# Substitutions in a nanobody modelled against ribosome-binding factor A

Ribosome-binding factor A, here from Gammaproteobacteria, is a protein that helps the small ribosomal subunit mature. The site considered here spans its β-sheet, a neighbouring helix and nearby loops.

Target sequence: MPRDYPRTRRVGEQIQRELAMLVREQIKDPRLGMTTVSAVQVSRDFSHAKVYVTVLGEPEVQRQSLQVLRRAAGFLRHELGRRMLIRTVPELHFVYDESIERGSRLSDLIEQAVTEDKARHRD

Starting nanobody (VHH) sequence: QLQLVESGGGLVQPGGSLRLSCEASGFTVGSYTMYWYRQAPGKQRELVAFINQLGDTLYADSVKGRFTISRDNAKNTVYLQMNSLRPEDTAIYYCVTKEFSYEGAVSYWGKGTPVTVSS

Co-folded model of the target and the binder:
Amino acid sequence: MPRDYPRTRRVGEQIQRELAMLVREQIKDPRLGMTTVSAVQVSRDFSHAKVYVTVLGEPEVQRQSLQVLRRAAGFLRHELGRRMLIRTVPELHFVYDESIERGSRLSDLIEQAVTEDKARHRD
Amino acid sequence: QLQLVESGGGLVQPGGSLRLSCEASGFTVGSYTMYWYRQAPGKQRELVAFINQLGDTLYADSVKGRFTISRDNAKNTVYLQMNSLRPEDTAIYYCVTKEFSYEGAVSYWGKGTPVTVSS
Repeated sequence: MPRDYPRTRRVGEQIQRELAMLVREQIKDPRLGMTTVSAVQVSRDFSHAKVYVTVLGEPEVQRQSLQVLRRAAGFLRHELGRRMLIRTVPELHFVYDESIERGSRLSDLIEQAVTEDKARHRD
Repeated sequence: QLQLVESGGGLVQPGGSLRLSCEASGFTVGSYTMYWYRQAPGKQRELVAFINQLGDTLYADSVKGRFTISRDNAKNTVYLQMNSLRPEDTAIYYCVTKEFSYEGAVSYWGKGTPVTVSS
């Protein structure tokens, strides 16, 4: 069943496809570690996009890679606009995906998902 | 309900192979990033591999070239093919997915399948 925000989902998935290619092709900084885009979530007003990235390696490599991407955010946003042919491109906010939630045990996870699912259906 | 069930673990000699399976229900594996994590006794959980909905894969350096993640959308199942197994690969292997939203992410973990690599 589709979520309550099908346009933000479609735009997020399109951004994810284009960013994966752009990061691979255009970011030449040697400090960028083994990185891929795990998901892109666009805010309801389309003004912001949270870009979840996974970086393998030591915490320092992870921090450096995130810094590289954050410094390149304006460039990536500009290139994204050229590729997607959209009028307004969301501002990109890179966040690290690898954090394990403290309540991620199976039982806690099920309870958390139910609670968050109810909150997300407030629309 | 969203559920992940791992299988295929067991005891294997060094140099052997195992294929882990993760059958999902309550969602479509092709629409989410799917992860394999492992946890050795007394150690923290570590990411082993993932495959995202675009088909991009990522592997930890310790397993690159030996492990392959794949999925079968028709069976709603994710696999981890483990070749050239070493004693250091001994761990409980977990199938994981994440539900991302703008407000945050929620992780869903299977119960795990144990793998022992021993002479």

Every structure and binding outcome below is computed rather than measured. Residues are numbered sequentially along each chain, not by an antibody scheme. Substitutions are always in the binder, and each variant is made from and compared with the baseline, the best design so far.

## Y35W and F100N

With Y35W and F100N, the binder is predicted to grip the target far worse. In the baseline, Tyr35 hydrogen-bonds to target Asp97, while Phe100 in CDR3 rests against target Ser38, Ala39, Gln41, Tyr52 and Asp97. The variant cannot be placed reliably. Asparagine probably cannot replace the broad aromatic surface, though the larger tryptophan may also interfere. The starting design remains the baseline.

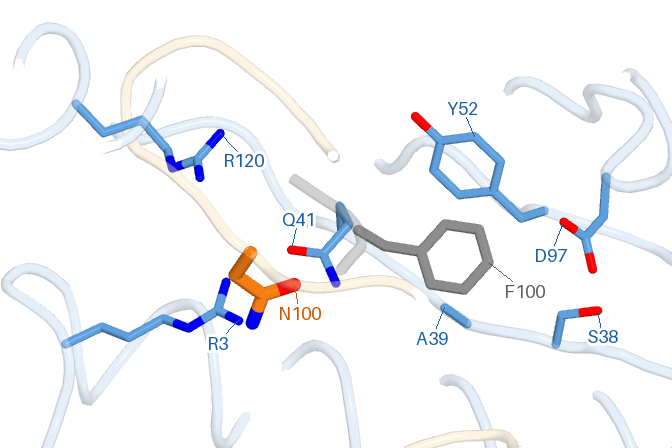
F100N laid onto the baseline pose, with the old side chain gray, the new one orange and target residues, including Ser38, Gln41 and Tyr52, blue. Only one of the repeated predictions is pictured each time, with dashes for its possible hydrogen bonds; only those that persist from model to model count as bonds in the text.

## D56P and Y102R

The predicted result of D56P and Y102R is much poorer binding. Binder Asp56 only grazes the target, but Tyr102 lies against target Gln41, Ser43, His48 and Lys50, and its backbone hydrogen-bonds to that lysine. No dependable pose emerges for the variant. Arginine may be repelled by the lysine, and proline may distort CDR2. Neither is kept.

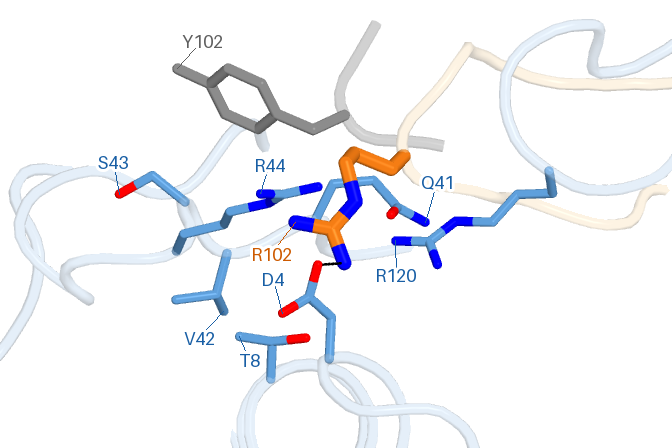
Y102R, shown with target Gln41, Val42, Ser43 and Arg44.

## Y59R and E99D

The Y59R and E99D form is predicted to grip about as tightly as the baseline, which stays. Binder position 59 skims target Leu56 with either side chain. Shortening Glu99 removes its salt bridge to target Arg3, while the pose shifts and binder Leu58 meets target Thr35. The bridge may contribute little, or the new packing may offset its loss.

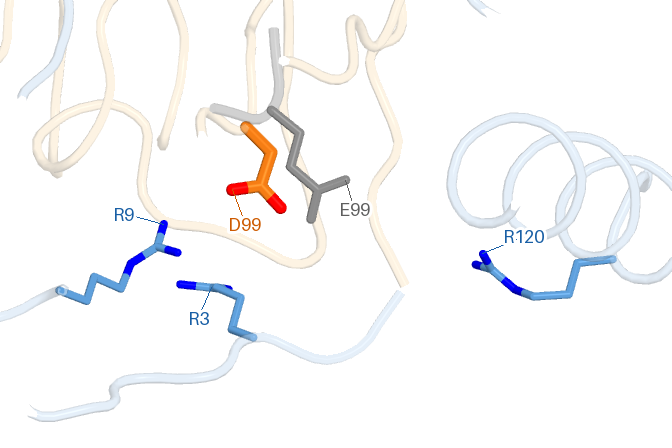
E99D, shown with target Arg3, Arg9 and Arg120.

## K98Y and S101N

With K98Y and S101N, the modelled grip is far worse. Binder Lys98 forms a salt bridge with target Asp97 and hydrogen-bonds to its backbone, while the backbone of binder Ser101 bonds to target Tyr52. The variant has no trustworthy pose and is set aside. Losing the positive charge beside the aspartate is a plausible cause, although the substitutions are not separated.

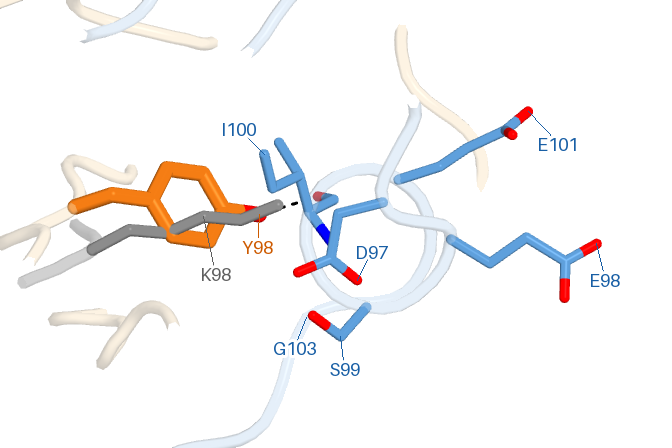
K98Y, shown with the target segment from Asp97 to Glu101.

## Y35A and Y108D

For Y35A and Y108D, the prediction is improved binding. Ala35 gives up the hydrogen bond to target Asp97, but Asp108 forms a salt bridge with target Arg102, where tyrosine had no lasting contact. The pose shifts: binder Glu99 also pairs with that arginine, and binder Ala105 meets target Ser99 and bonds backbone to backbone with target Ile100. Fuller engagement of this loop probably outweighs the lost bond. This variant becomes the baseline.

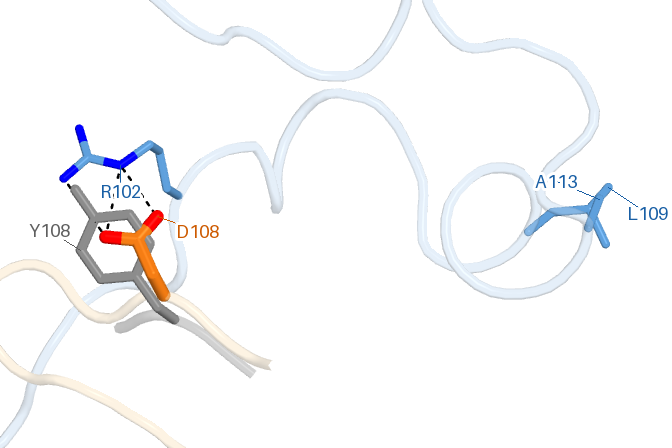
Y108D, shown with target Arg102, Leu109 and Ala113.

## T33N and F50L

The T33N and F50L form is predicted to grip more tightly. Binder Thr33 only brushes target Ser38 in the current baseline, whereas Asn33 sits against it and hydrogen-bonds to its backbone. Leu50 contacts target Thr36 and Thr54, where phenylalanine contacted Thr36 and Ser38. Binder Leu47, Leu58 and Lys98 gain packing against target Leu56, Met34 and Asp97, respectively. A longer polar group and a smaller hydrophobic one may together seat the binder better on the sheet. Both are carried forward.

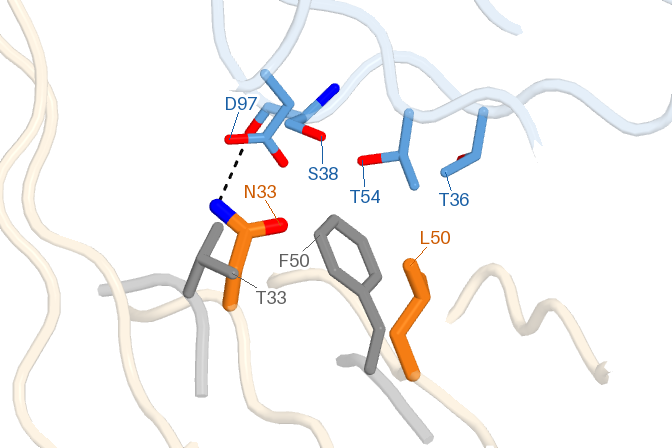
F50L and T33N, shown with target Thr36, Ser38, Thr54 and Asp97.

## Q53R and V106T

With Q53R and V106T, the binder is expected to grip far worse. Arg53 trades a hydrogen bond to target Gln16 for a salt bridge to target Glu13, and Thr106 hydrogen-bonds to target Arg102 where valine packed against it. Meanwhile, binder Leu47 and Leu50 lose their packing. The new polar contacts apparently fail to compensate, and the baseline stands.

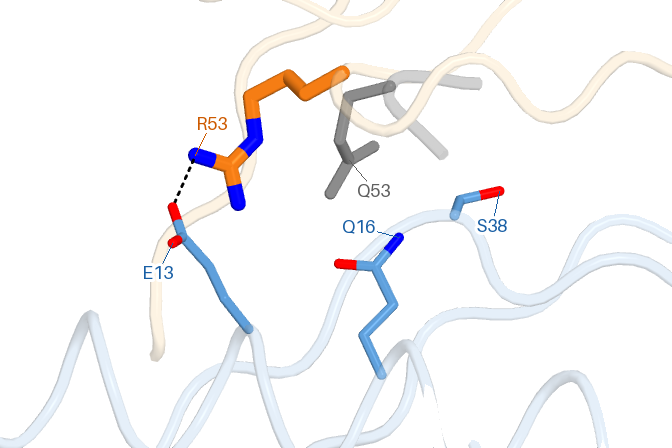
Q53R, shown with target Glu13, Gln16 and Ser38.

## Q53N and L58F

The computed result of Q53N and L58F is poorer binding. Asn53 preserves the hydrogen bond to target Gln16. Phe58 keeps leucine's contacts with target Met34, Thr35, Thr36 and Leu56 but loses Thr54, and binder Leu50 parts from target Thr36. A flat ring may fit this patch less well than a branched chain, or the shorter amide may strain CDR2. Neither is retained.

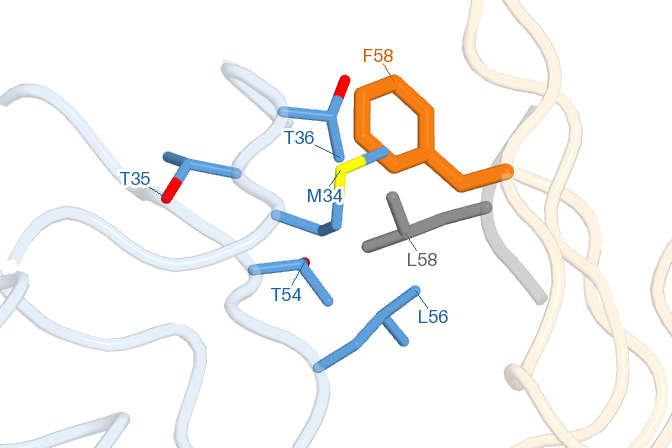
L58F, shown with target Met34, Thr35, Thr36, Thr54 and Leu56.

## S101A and E103H

The S101A and E103H form is predicted to grip much less tightly, and its placement is uncertain. Binder Ser101 bonds to target Tyr52 through its backbone, which alanine could also do, and binder Glu103 scarcely reaches target Lys50 and Tyr52. These contacts do not explain so large a loss. The baseline is unchanged.

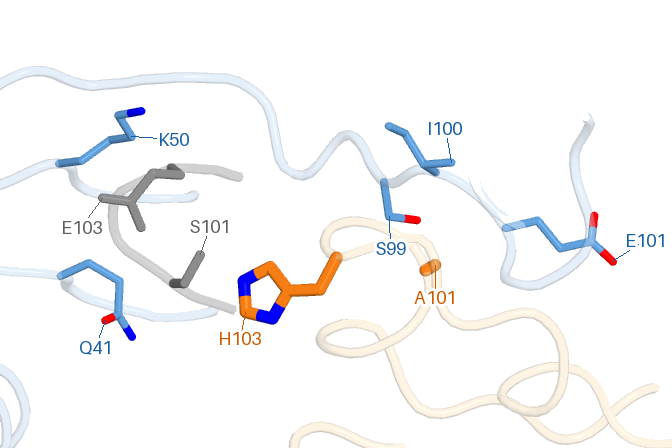
S101A and E103H laid onto the baseline pose, with target Gln41, Lys50 and Ser99 to Glu101.

## Q53R and D108Y

With Q53R and D108Y, the predicted grip is worse. Arg53 keeps the bond to target Gln16 and touches Glu13, but brings its positive charge near target Arg17. Tyr108 abandons the salt bridge to target Arg102. As the pose shifts, binder Glu99 also loses that arginine, and binder Ser107 loses its bond to target Ser99. Either charge change could be responsible, and both are dropped.

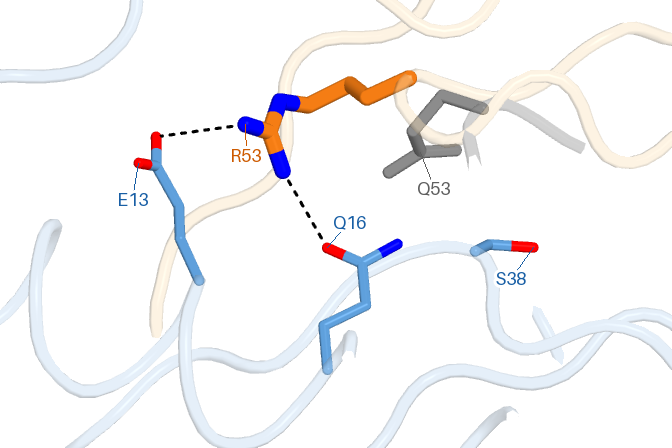
Q53R, shown with target Glu13, Gln16 and Ser38.

## N33S and S107W

For N33S and S107W, the prediction is much poorer binding. Ser33 still bonds to the backbone of target Ser38 but no longer packs there. Binder Ser107 hydrogen-bonds to target Ser99 and pairs its backbone with those of target Ile100 and Arg102; tryptophan merely leans on Ser99. The pose shifts, and binder Arg45 loses its salt bridge to target Glu101. The bulky ring probably disrupts the backbone pairing. The baseline stays.

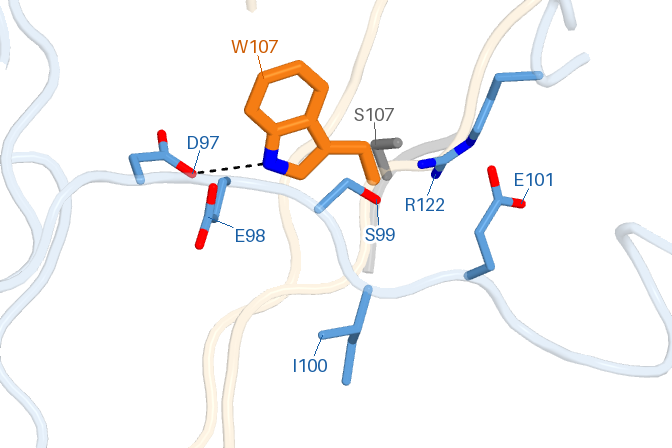
S107W, shown with the target segment from Asp97 to Glu101.

## A35Y and S101H

The A35Y and S101H form is expected to grip more tightly. Restored Tyr35 lightly touches target Ser38, Thr54 and Asp97, where alanine had no stable contact. His101 keeps the backbone bond to target Tyr52 and reaches Val114 on a target helix, as binder Glu103 now does too.

This added packing may explain the gain, although tyrosine could contribute. It comes despite a few lost contacts, including binder Tyr102 with target His48, and despite binder Glu99 and Glu103 approaching the like charges of target Glu111 and Asp117. This variant becomes the baseline.

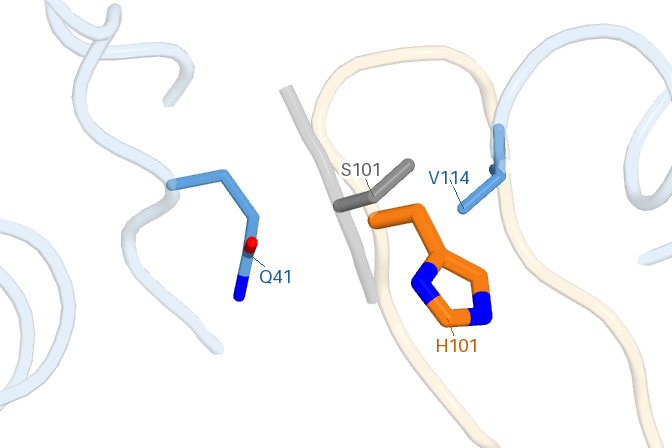
S101H, shown with target Gln41 and Val114.

## L54E and L58Q

With L54E and L58Q, the modelled grip is worse. Leu54 lies along target Gln16 and Arg17, whereas glutamate hardly reaches the arginine despite its opposite charge. Gln58 hydrogen-bonds to target Thr35 and Thr36 but retains leucine's packing only at Leu56. Binder Asn52 and Gln53 also lose their bonds to target Val37 and Gln16. The leucines may help hold CDR2 in place, and they are kept.

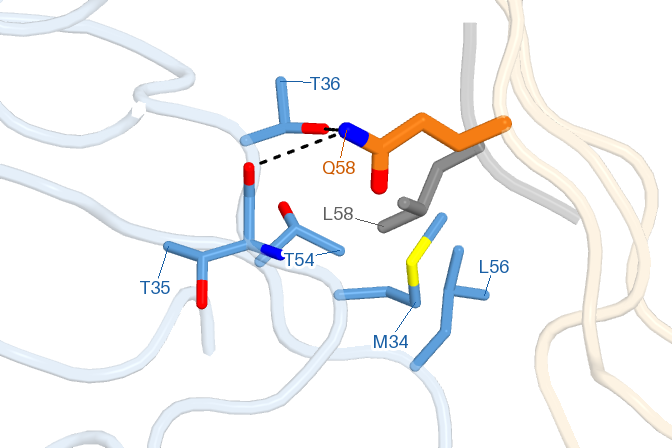
L58Q, shown with target Met34, Thr35, Thr36, Thr54 and Leu56.

## D56Y and S107W

The predicted result of D56Y and S107W is much poorer binding. Tyr56 gains a hydrogen bond to target Arg24, which aspartate only grazed. Trp107 rests on target Glu98, Ile100 and Glu101 but makes none of serine's hydrogen bonds. The pose shifts, again separating binder Arg45 from target Glu101. Added surface seems a poor exchange for backbone pairing, and the baseline stands.

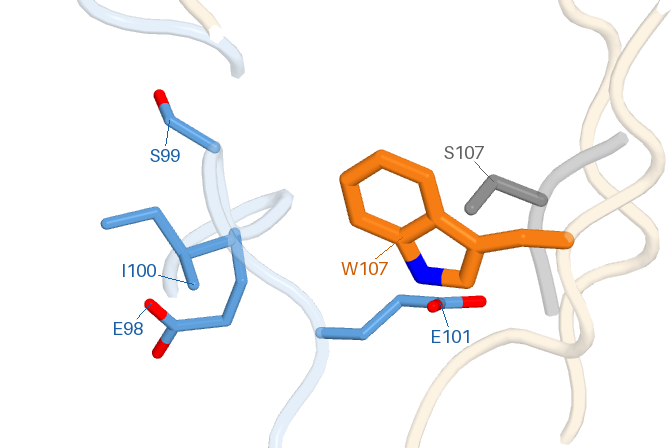
S107W, shown with target Glu98, Ser99, Ile100 and Glu101.

## L50F and Q53R

The L50F and Q53R form is predicted to grip much less tightly. Phe50 contacts target Thr36 instead of Thr54, and Arg53 leaves target Gln16 for a salt bridge with Glu13. Binder Asn33 and Glu103 lose their packing against target Ser38 and Val114. Every variant with Arg53 fares worse, which suggests a poor fit, though it never appears alone. Neither substitution is kept.

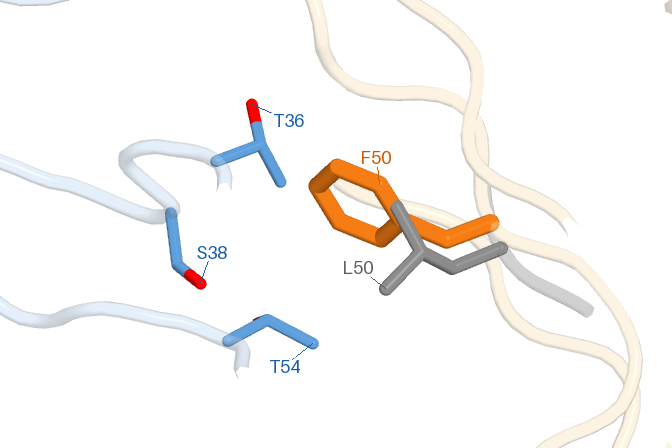
L50F, shown with target Thr36, Ser38 and Thr54.

## L54F and S107M

With L54F and S107M, the computed grip is far worse. Phe54 still lies against target Gln16 and Arg17, and Met107 preserves the backbone pairing but loses the hydrogen bond to target Ser99. Despite some gains elsewhere, binder Asn52 and Gln53 lose their hydrogen bonds. The larger ring may displace CDR2, or serine's hydroxyl may matter in itself. The baseline is retained.

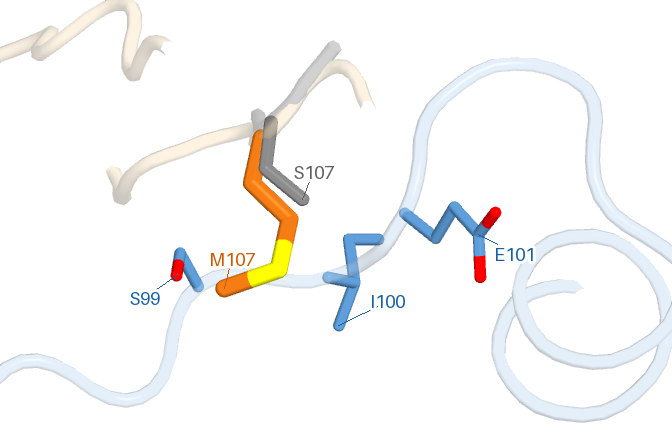
S107M, shown with target Ser99, Ile100 and Glu101.

## E103D and D108Y

For E103D and D108Y, the prediction is poorer binding. The shorter Asp103 escapes the like charge of target Asp117 but loses target Val114, as does binder His101. Tyr108 makes no persistent contact, and target Arg102 loses its salt bridges to binder positions 99 and 108. Relief of repulsion apparently does not repay these losses, so the baseline stays.

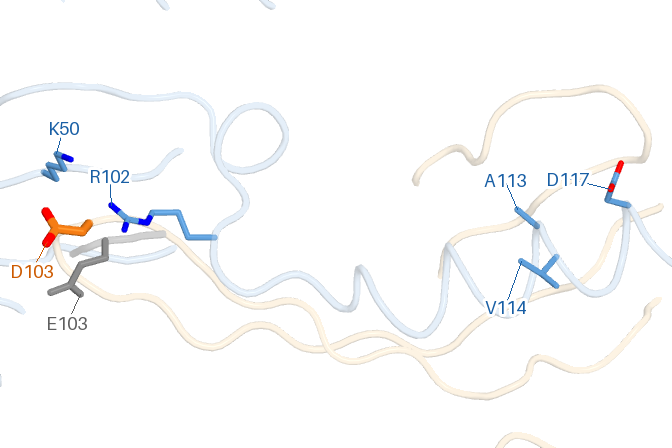
E103D, shown with target Lys50, Arg102, Ala113, Val114 and Asp117.

## T33N, F50L, S101H and Y108D together

The best design is the baseline established by A35Y and S101H. With position 35 back to tyrosine, it differs from the start by T33N, F50L, S101H and Y108D. It is predicted to bind far better than the start, and its interface is modelled with confidence.

Final sequence: QLQLVESGGGLVQPGGSLRLSCEASGFTVGSYNMYWYRQAPGKQRELVALINQLGDTLYADSVKGRFTISRDNAKNTVYLQMNSLRPEDTAIYYCVTKEFHYEGAVSDWGKGTPVTVSS

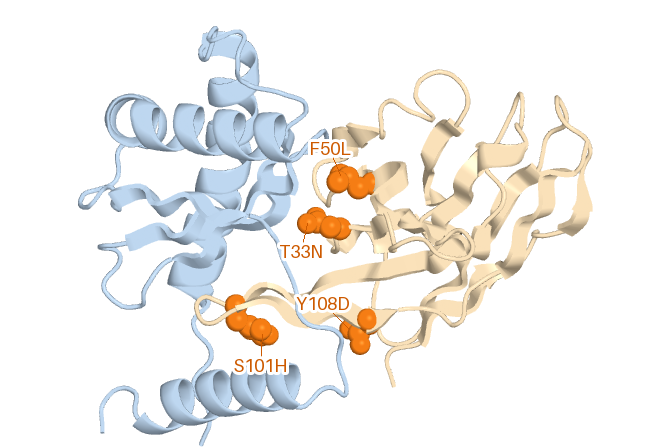
The whole final complex, with the target pale blue, the binder pale orange and side chains that differ from the start as orange spheres.

## What the target wants from a binder

The predictions favor a CDR3 that spans the target's sheet and the loop from Asp97 to Arg102. Aromatic Phe100 and Tyr102 of the binder cover the sheet, while a small, polar Ser107 accompanies backbone pairing with the loop. Complementary charges surround this pairing: binder Lys98 faces target Asp97, framework Arg45 faces target Glu101, and binder Glu99 and Asp108 face target Arg102. Binder His101 and Glu103 are long enough to reach target Val114.

In CDR1 and CDR2, the predictions favor leucines at positions 50, 54 and 58 for packing, with the amides Asn33, Asn52 and Gln53 supplying hydrogen bonds.

Because the substitutions come in pairs, individual preferences remain inferences. Within that limit, the predictions favor avoiding bulk at binder position 107, arginine at 53, aromatic or polar replacements at 54 and 58, loss of the rings at 100 and 102, and loss of the charges at 98 and 108. A new hydrogen bond or salt bridge is unlikely to improve predicted binding if the packing around it is lost.